Mutating a minibinder against a Gilvimarinus histidine kinase

Target (Gilvimarinus histidine kinase, possibly a single domain): MDDNYRKLIHDARNPLNNISVHAELSKLALQTSADIDKAVASLDVILTECQRCSATLQQLADELDTDK

Starting binder (87 residues): PSLLQKVLSVLKEYAKSPTISSEARSVITGAIAVLEGQPDEAFSVRSAEKVVQFLERFLARSSDPEDRKVYQKIIDKLKALIKEAKQ

Computed backbone of the complex, before any changes:
């Protein structure tokens, strides 16, 4: 049980790291070349990673309720 | 070689580092991908300064000693290129 909760916490941290990297890449694209398409692509990755993080946190919440 | 190509050459050298984490490798390869689509003549000293600032933000938040070493090495080399380009 402890290993499953640790895995879910780790799975939520990965999307957060990806969000941070792609936020900085979006800023870099705008600052060096004003490349709107590259900036938007990184923002789309961010939105996808937000959904993955939400889903992982919902699964953790569900498993905590099951363990009651 | 242009300033852009010199900056790309430094980034590509360190993207191959065997000692850095997958996160640091993604930061470096992501920067390469952003810069490779840019025309050489549009890439200025100011553009190179933005690449340095980008890396400084990752250096500041990294706790991995090998990642920090590579970020610092890239930053130092890019600052040298910027200084040379201002001459």

The site was a helical stretch of the target, including Val21, Glu24, Leu25 and Leu28, and the following loop from Thr32 to Ala34. The binder faced it with its second and third helices and the loop between them. All structures and binding changes here were computed, and none was measured in the lab.

Round 1. S47D changed a serine in the binder's third helix that rested against the target's Thr32. Following this mutation, the complex showed improved predicted binding, and Asp47 was kept. It held the Thr32 contact and added a hydrogen bond to the target's Ser33, though the binder's Leu35 lost touch with Thr32. A carboxylate is a good acceptor and reaches farther than a serine hydroxyl, which probably suited this polar loop.

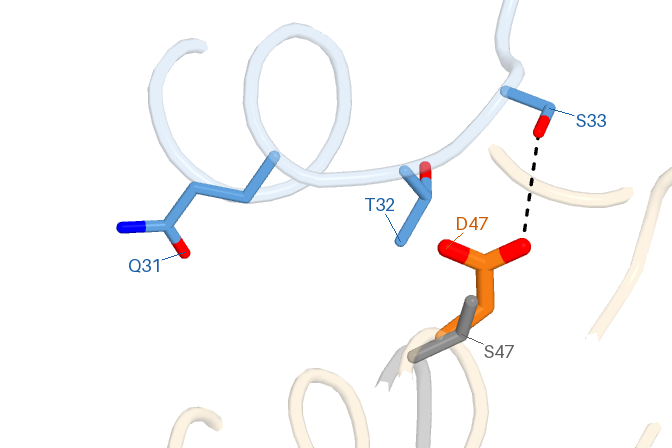
S47D near the target's Gln31, Thr32 and Ser33, with the old side chain gray, the new one orange and target residues blue. Only one of the repeated predictions is pictured each time, with dashes for its possible hydrogen bonds; the description keeps to bonds found in a majority of the models.

Round 2. E23H and S26K were both in the second helix, where Glu23 only grazed the target's Asn17 and Val21 and Ser26 had no steady partner. In the prediction, this pair outperformed the best design so far, and both were carried forward. His23 settled against Asn17 and Val21, while Lys26 hydrogen-bonded to the target's Asn18. Either added contact could explain the gain.

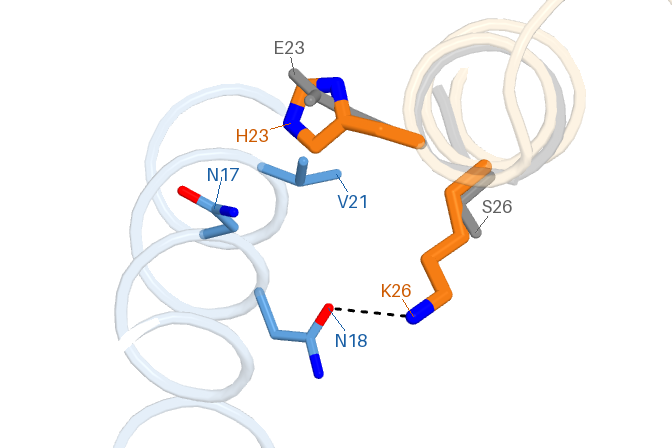
E23H and S26K with the target's Asn17, Asn18 and Val21.

Round 3. K26R and D47L replaced the lysine bonded to the target's Asn18 and the aspartate beside its Thr32. Together they appeared to impair predicted binding severely and were dropped. Arg26 kept the Asn18 bond and also reached Val21, and Leu47 still touched Thr32. Elsewhere, the binder's Ala33 lost its backbone bond to the target's Lys38, and the binder's Val34 left Leu25. I suspect the leucine, which cannot offer the loop a side-chain hydrogen bond, but it was not tested alone.

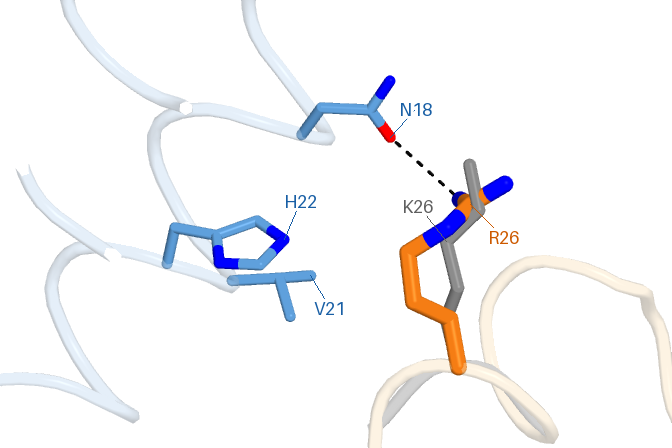
K26R with the target's Asn18, Val21 and His22.

Round 4. K50P altered a third-helix lysine that lay against the target's Gln31. Set against the best design so far, the variant was predicted to be an equivalent binder and was not adopted. Pro50 still touched Gln31, so the charge apparently mattered little. Proline usually strains a helix, and I would be wary of this apparent tolerance.

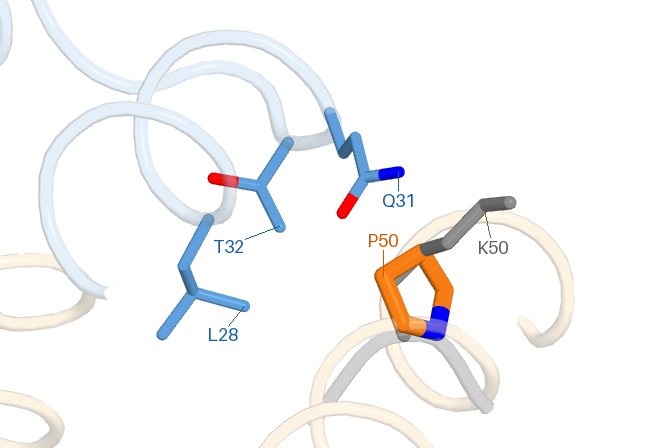
K50P with the target's Leu28, Gln31 and Thr32.

Round 5. V51I enlarged a third-helix valine that just brushed the target's Leu28. Introduced into the binder, it compromised the predicted affinity, and valine stayed. Ile51 made the same marginal contact, so the contacts did not explain the loss.

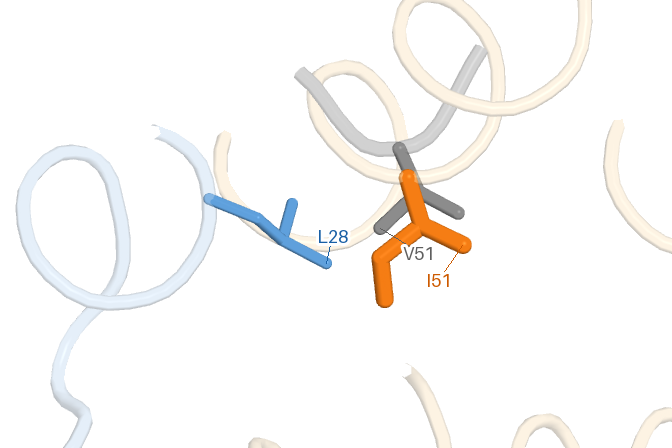
V51I with the target's Leu28.

Round 6. K26L, Q38I and A42K came together. Lys26 had bonded to the target's Asn18. In the binder's loop, Gln38 hydrogen-bonded to the target's Thr32 and Ser33 backbone and lay against Ser33 and Ala34, while Ala42 hardly reached Ser33. Predicted affinity went up, and all three joined the best design so far.

Leu26 now rested on Val21, Ile38 covered Ser33 and Ala34, and Lys42 bonded to Ser33 through its own backbone. The binder's Asp47 bonded to both the side chain and backbone of Ser33, and its Lys50 reached Thr32. Nonpolar contact and a better-seated loop plausibly outweighed the lost hydrogen bonds, though no single mutation could be credited.

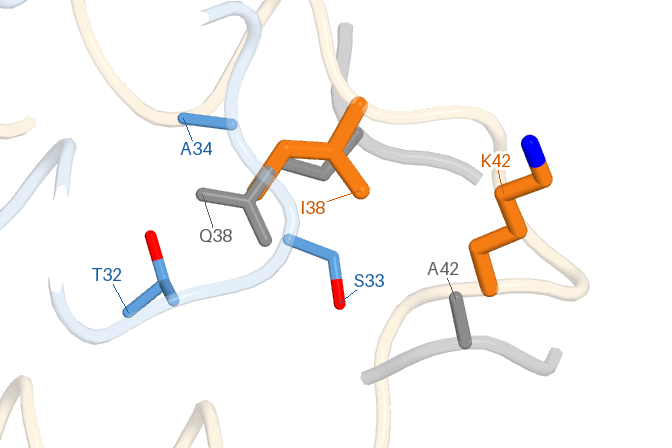
Q38I and A42K with the target's Thr32, Ser33 and Ala34.

Round 7. D47A removed the carboxylate from a residue that touched the target's Thr32 and bonded to Ser33. Following the change, the modelled complex showed impaired binding, so aspartate stayed. Ala47 retained only the Thr32 contact. The binder's Ile38 shifted from Ser33 to Thr32, Lys42 lost its backbone bond, and Lys50 left Thr32. Asp47 seemed to hold its neighbors in position against the loop.

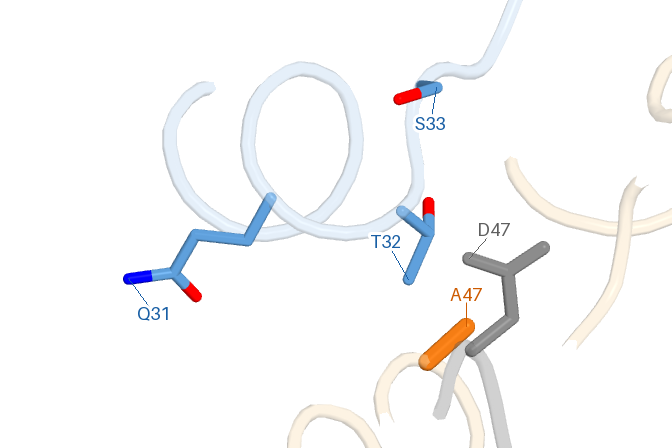
D47A with the target's Gln31, Thr32 and Ser33.

Round 8. D47L and K50S replaced the aspartate bonded to the target's Ser33 and the lysine lying along Gln31 and Thr32. This pair was predicted to underperform the best design so far by a wide margin and was discarded. Leu47 touched only Thr32, and Ser50 scarcely reached Leu28 and Gln31. The backbone bonds from the binder's Ala33 and Lys42 vanished, as did its Val34 contact with Leu25. The resemblance to round 3 strengthened the suspicion against Leu47.

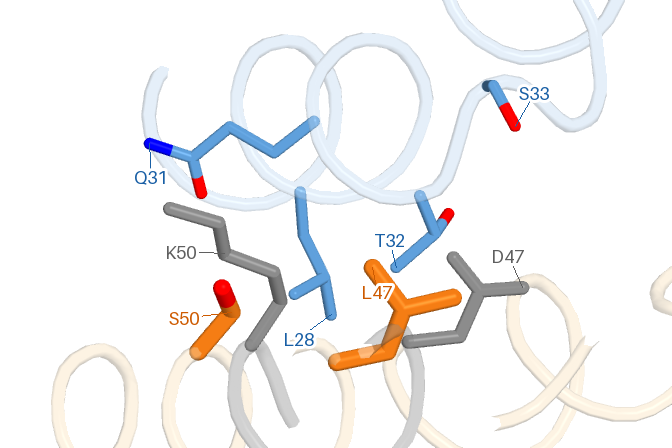
D47L and K50S with the target's Leu28, Gln31, Thr32 and Ser33.

Round 9. F54E and R57K were in the third helix. Phe54 covered the target's Glu24, Leu25 and Leu28, while Arg57 formed a salt bridge with Glu24 and sat near the like-charged Lys27. The mutations appeared to weaken binding in the model and were not kept. Lys57 preserved the salt bridge. Glu54 still touched Leu28, but lost Leu25 and put a negative charge beside Glu24. Repulsion and lost hydrophobic cover were the likely costs.

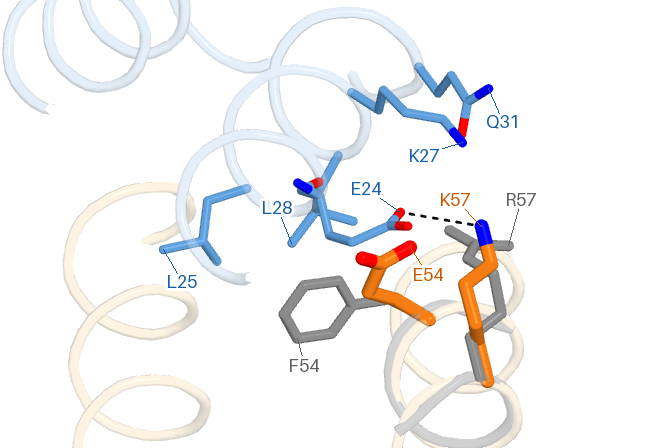
F54E and R57K with the target's Glu24, Leu25, Lys27 and Leu28.

Round 10. H23F, A33G and V51A changed three binder residues: His23 against the target's Val21, Ala33 with its backbone bond to Lys38, and Val51 at the fringe of Leu28. The variant's predicted binding matched that of the best design so far, which was retained. Phe23 touched Asn17 and Val21, Gly33 kept the backbone bond, and Ala51 still skimmed Leu28. With the existing contacts preserved, there was probably little to lose.

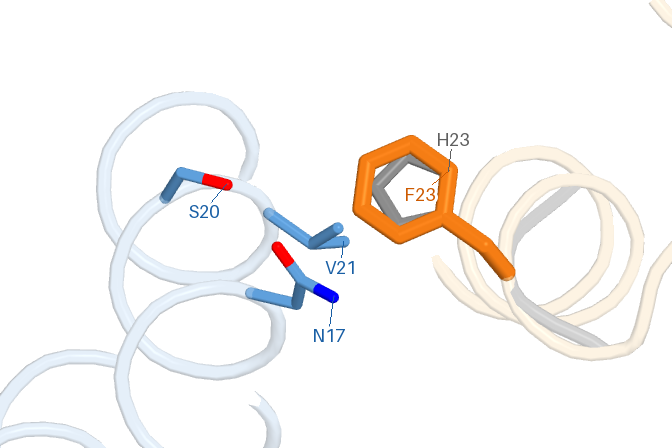
H23F with the target's Asn17, Ser20 and Val21.

Round 11. L26Q, I38L and K42A altered the binder's contacts with Val21, with Ser33 and Ala34, and with Ser33, respectively. Introduced together, they badly compromised the predicted affinity and were rejected. Each new residue kept its predecessor's contacts, but the binder's Asp47 lost its bond to the Ser33 backbone and Lys50 left Thr32. A more polar residue against Val21 or a subtly shifted loop may have contributed, although the contacts hardly accounted for so large a drop.

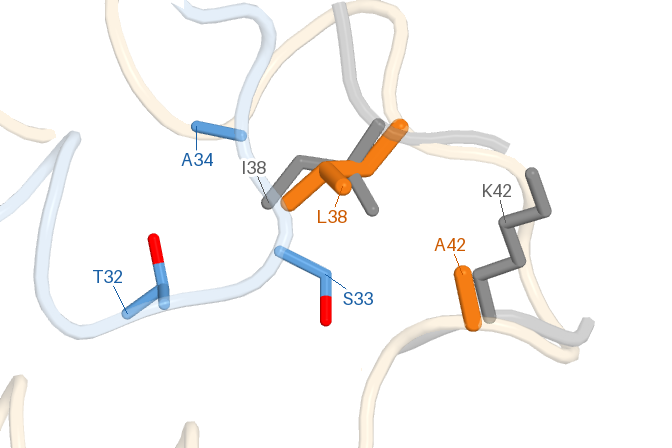
I38L and K42A with the target's Thr32, Ser33 and Ala34.

Round 12. A33F put a ring on the second-helix alanine whose backbone bonded to the target's Lys38. Predicted affinity stayed about the same, and alanine remained. Phe33 kept the bond and also leaned on Lys38. A backbone bond needs no particular side chain, which probably explains why both glycine and phenylalanine were accommodated.

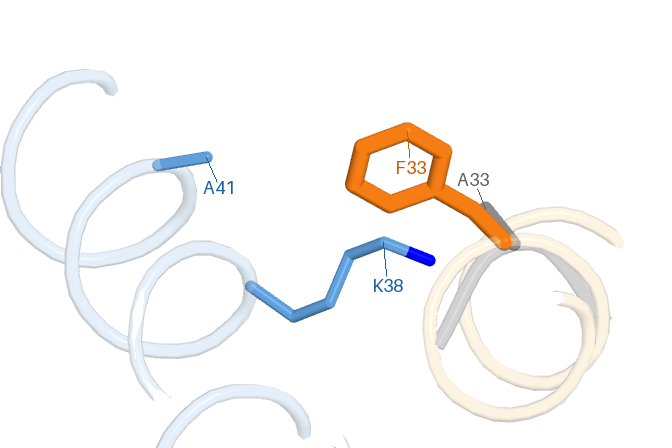
A33F with the target's Lys38 and Ala41.

Round 13. L26I, F54W and R57I replaced the leucine on the target's Val21, the phenylalanine over Glu24, Leu25 and Leu28, and the arginine paired with Glu24. Following these mutations, the complex showed poorer predicted binding, and none was kept. Trp54 held its three partners and added a bond to the Glu24 backbone, but Ile57 had no salt bridge. Ile26 only grazed Val21, and the binder's Phe58 lost it altogether. Thinner coverage of Val21 was one plausible cause.

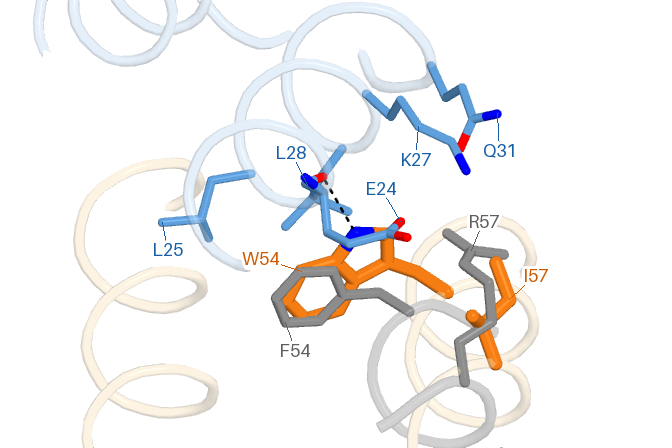
F54W and R57I with the target's Glu24, Leu25, Lys27 and Leu28.

Round 14. T19S, V34L and I38S were tried together. The binder's Thr19, in a loop, had no steady contact; its Val34 sat against the target's Leu25, Leu28 and Ala29; and its Ile38 covered Ser33 and Ala34. The variant was predicted to underperform the best design so far and was set aside. Ser19 still had no partner, and Leu34 added the target's Ala34 to its contacts. Ser38 hardly reached the target loop, and Lys42 lost its backbone bond. Too little bulk at 38 or crowding at 34 could have been responsible.

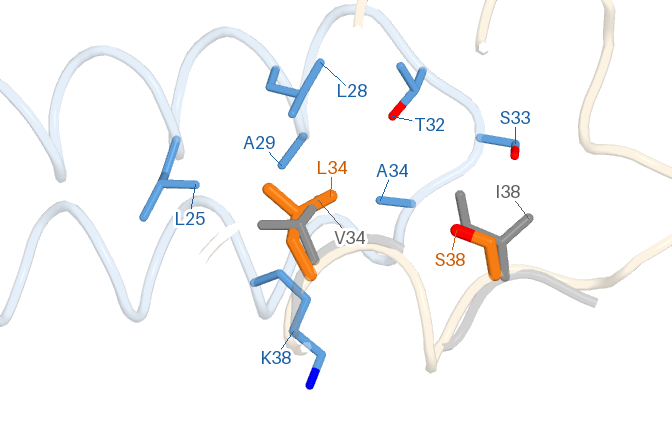
V34L and I38S with the target's Leu25, Leu28, Ala29, Ser33 and Ala34.

Round 15. L26F and G30W enlarged two second-helix residues, Leu26 on the target's Val21 and Gly30, which just skirted Leu25. The pair appeared to impair predicted binding and was dropped. Phe26 touched Val21 and His22, and Trp30 touched His22 and Leu25. The added contact did not pay off, perhaps because two large rings fitted poorly between closely spaced helices.

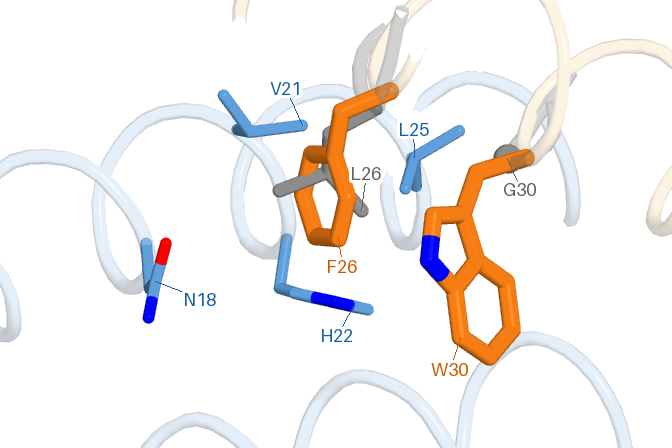
L26F and G30W with the target's Val21, His22 and Leu25.

Round 16. A33Q, F54L and R57G changed the alanine bonded to the target's Lys38, the phenylalanine over Glu24, Leu25 and Leu28, and the arginine bridging to Glu24. Compared with the best design so far, this was an equivalent binder in the prediction and was not adopted. Gln33 kept the backbone bond, Leu54 touched only Glu24, and Gly57 had no steady contact. Neither the ring nor this salt bridge seemed essential, suggesting that round 9 suffered more from the added negative charge.

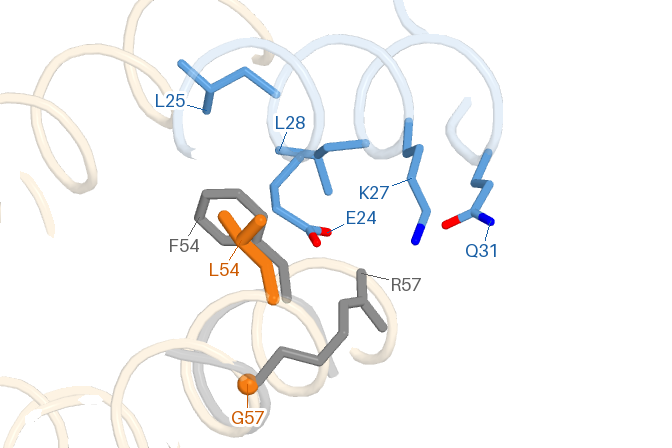
F54L and R57G with the target's Glu24, Leu25, Lys27 and Leu28.

Round 17. V51L and R57Y replaced the valine near the target's Leu28 and the arginine paired with Glu24. With both introduced, predicted affinity was conserved, and the best design so far stood. Leu51 remained marginal, and Tyr57 lay against Glu24. Even the binder's Arg61 lost its salt bridge to Glu24. Such exposed ion pairs may be worth little, and relieving repulsion from the target's Lys27 could have offset their loss.

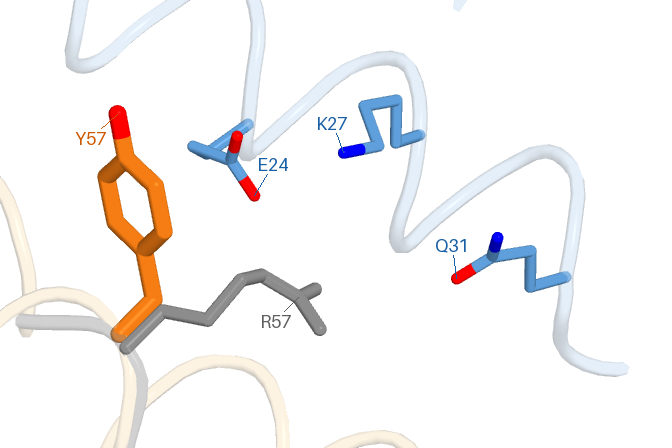
R57Y with the target's Glu24, Lys27 and Gln31.

Round 18. D47S put the original serine back in place of the aspartate that touched the target's Thr32 and bonded to Ser33. Predicted affinity went down, and Asp47 stayed. Ser47 touched only Thr32, and the binder's Ile38, Lys42 and Lys50 lost the same contacts as in round 7. A short hydroxyl apparently could not substitute for the carboxylate.

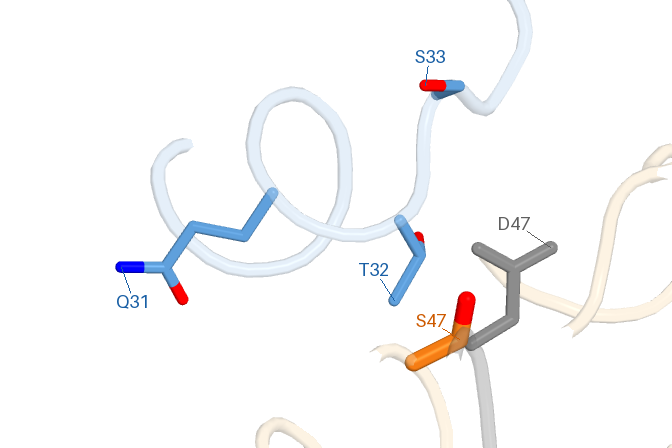
D47S with the target's Gln31, Thr32 and Ser33.

The overall best was the round 6 design, carrying E23H, S26L, Q38I, A42K and S47D relative to the start. It was predicted to bind far better than the starting binder, with a confidently modelled interface.

Final binder: PSLLQKVLSVLKEYAKSPTISSHARLVITGAIAVLEGIPDEKFSVRDAEKVVQFLERFLARSSDPEDRKVYQKIIDKLKALIKEAKQ

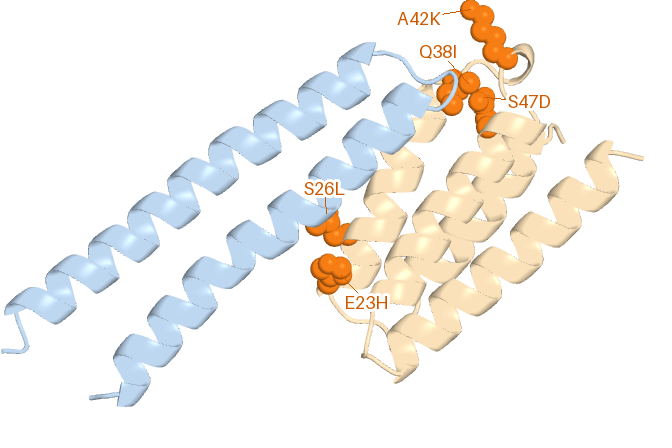
The whole final complex, with the target pale blue, the binder pale orange and side chains that differ from the start shown as orange spheres.

The predictions most clearly favored aspartate at binder position 47, hydrogen-bonding to the target's Ser33. Alanine and serine each did worse there, and both leucine variants did far worse. Ile38 and the backbone of Lys42 completed the grip on the target loop, though their support came only from combined mutations.

Along the target helix, the predictions favored mostly nonpolar cover. The binder's His23, Leu26, Val27 and Phe58 surrounded Val21, its Val34 met Leu25, Leu28 and Ala29, and position 54 accepted phenylalanine or leucine. Positions 33 and 57 tolerated very different side chains. The things to avoid were isoleucine at 51 and, on the evidence of combined mutations, an acid at 54 beside the target's Glu24, serine at 38 together with leucine at 34, and paired bulky rings at 26 and 30.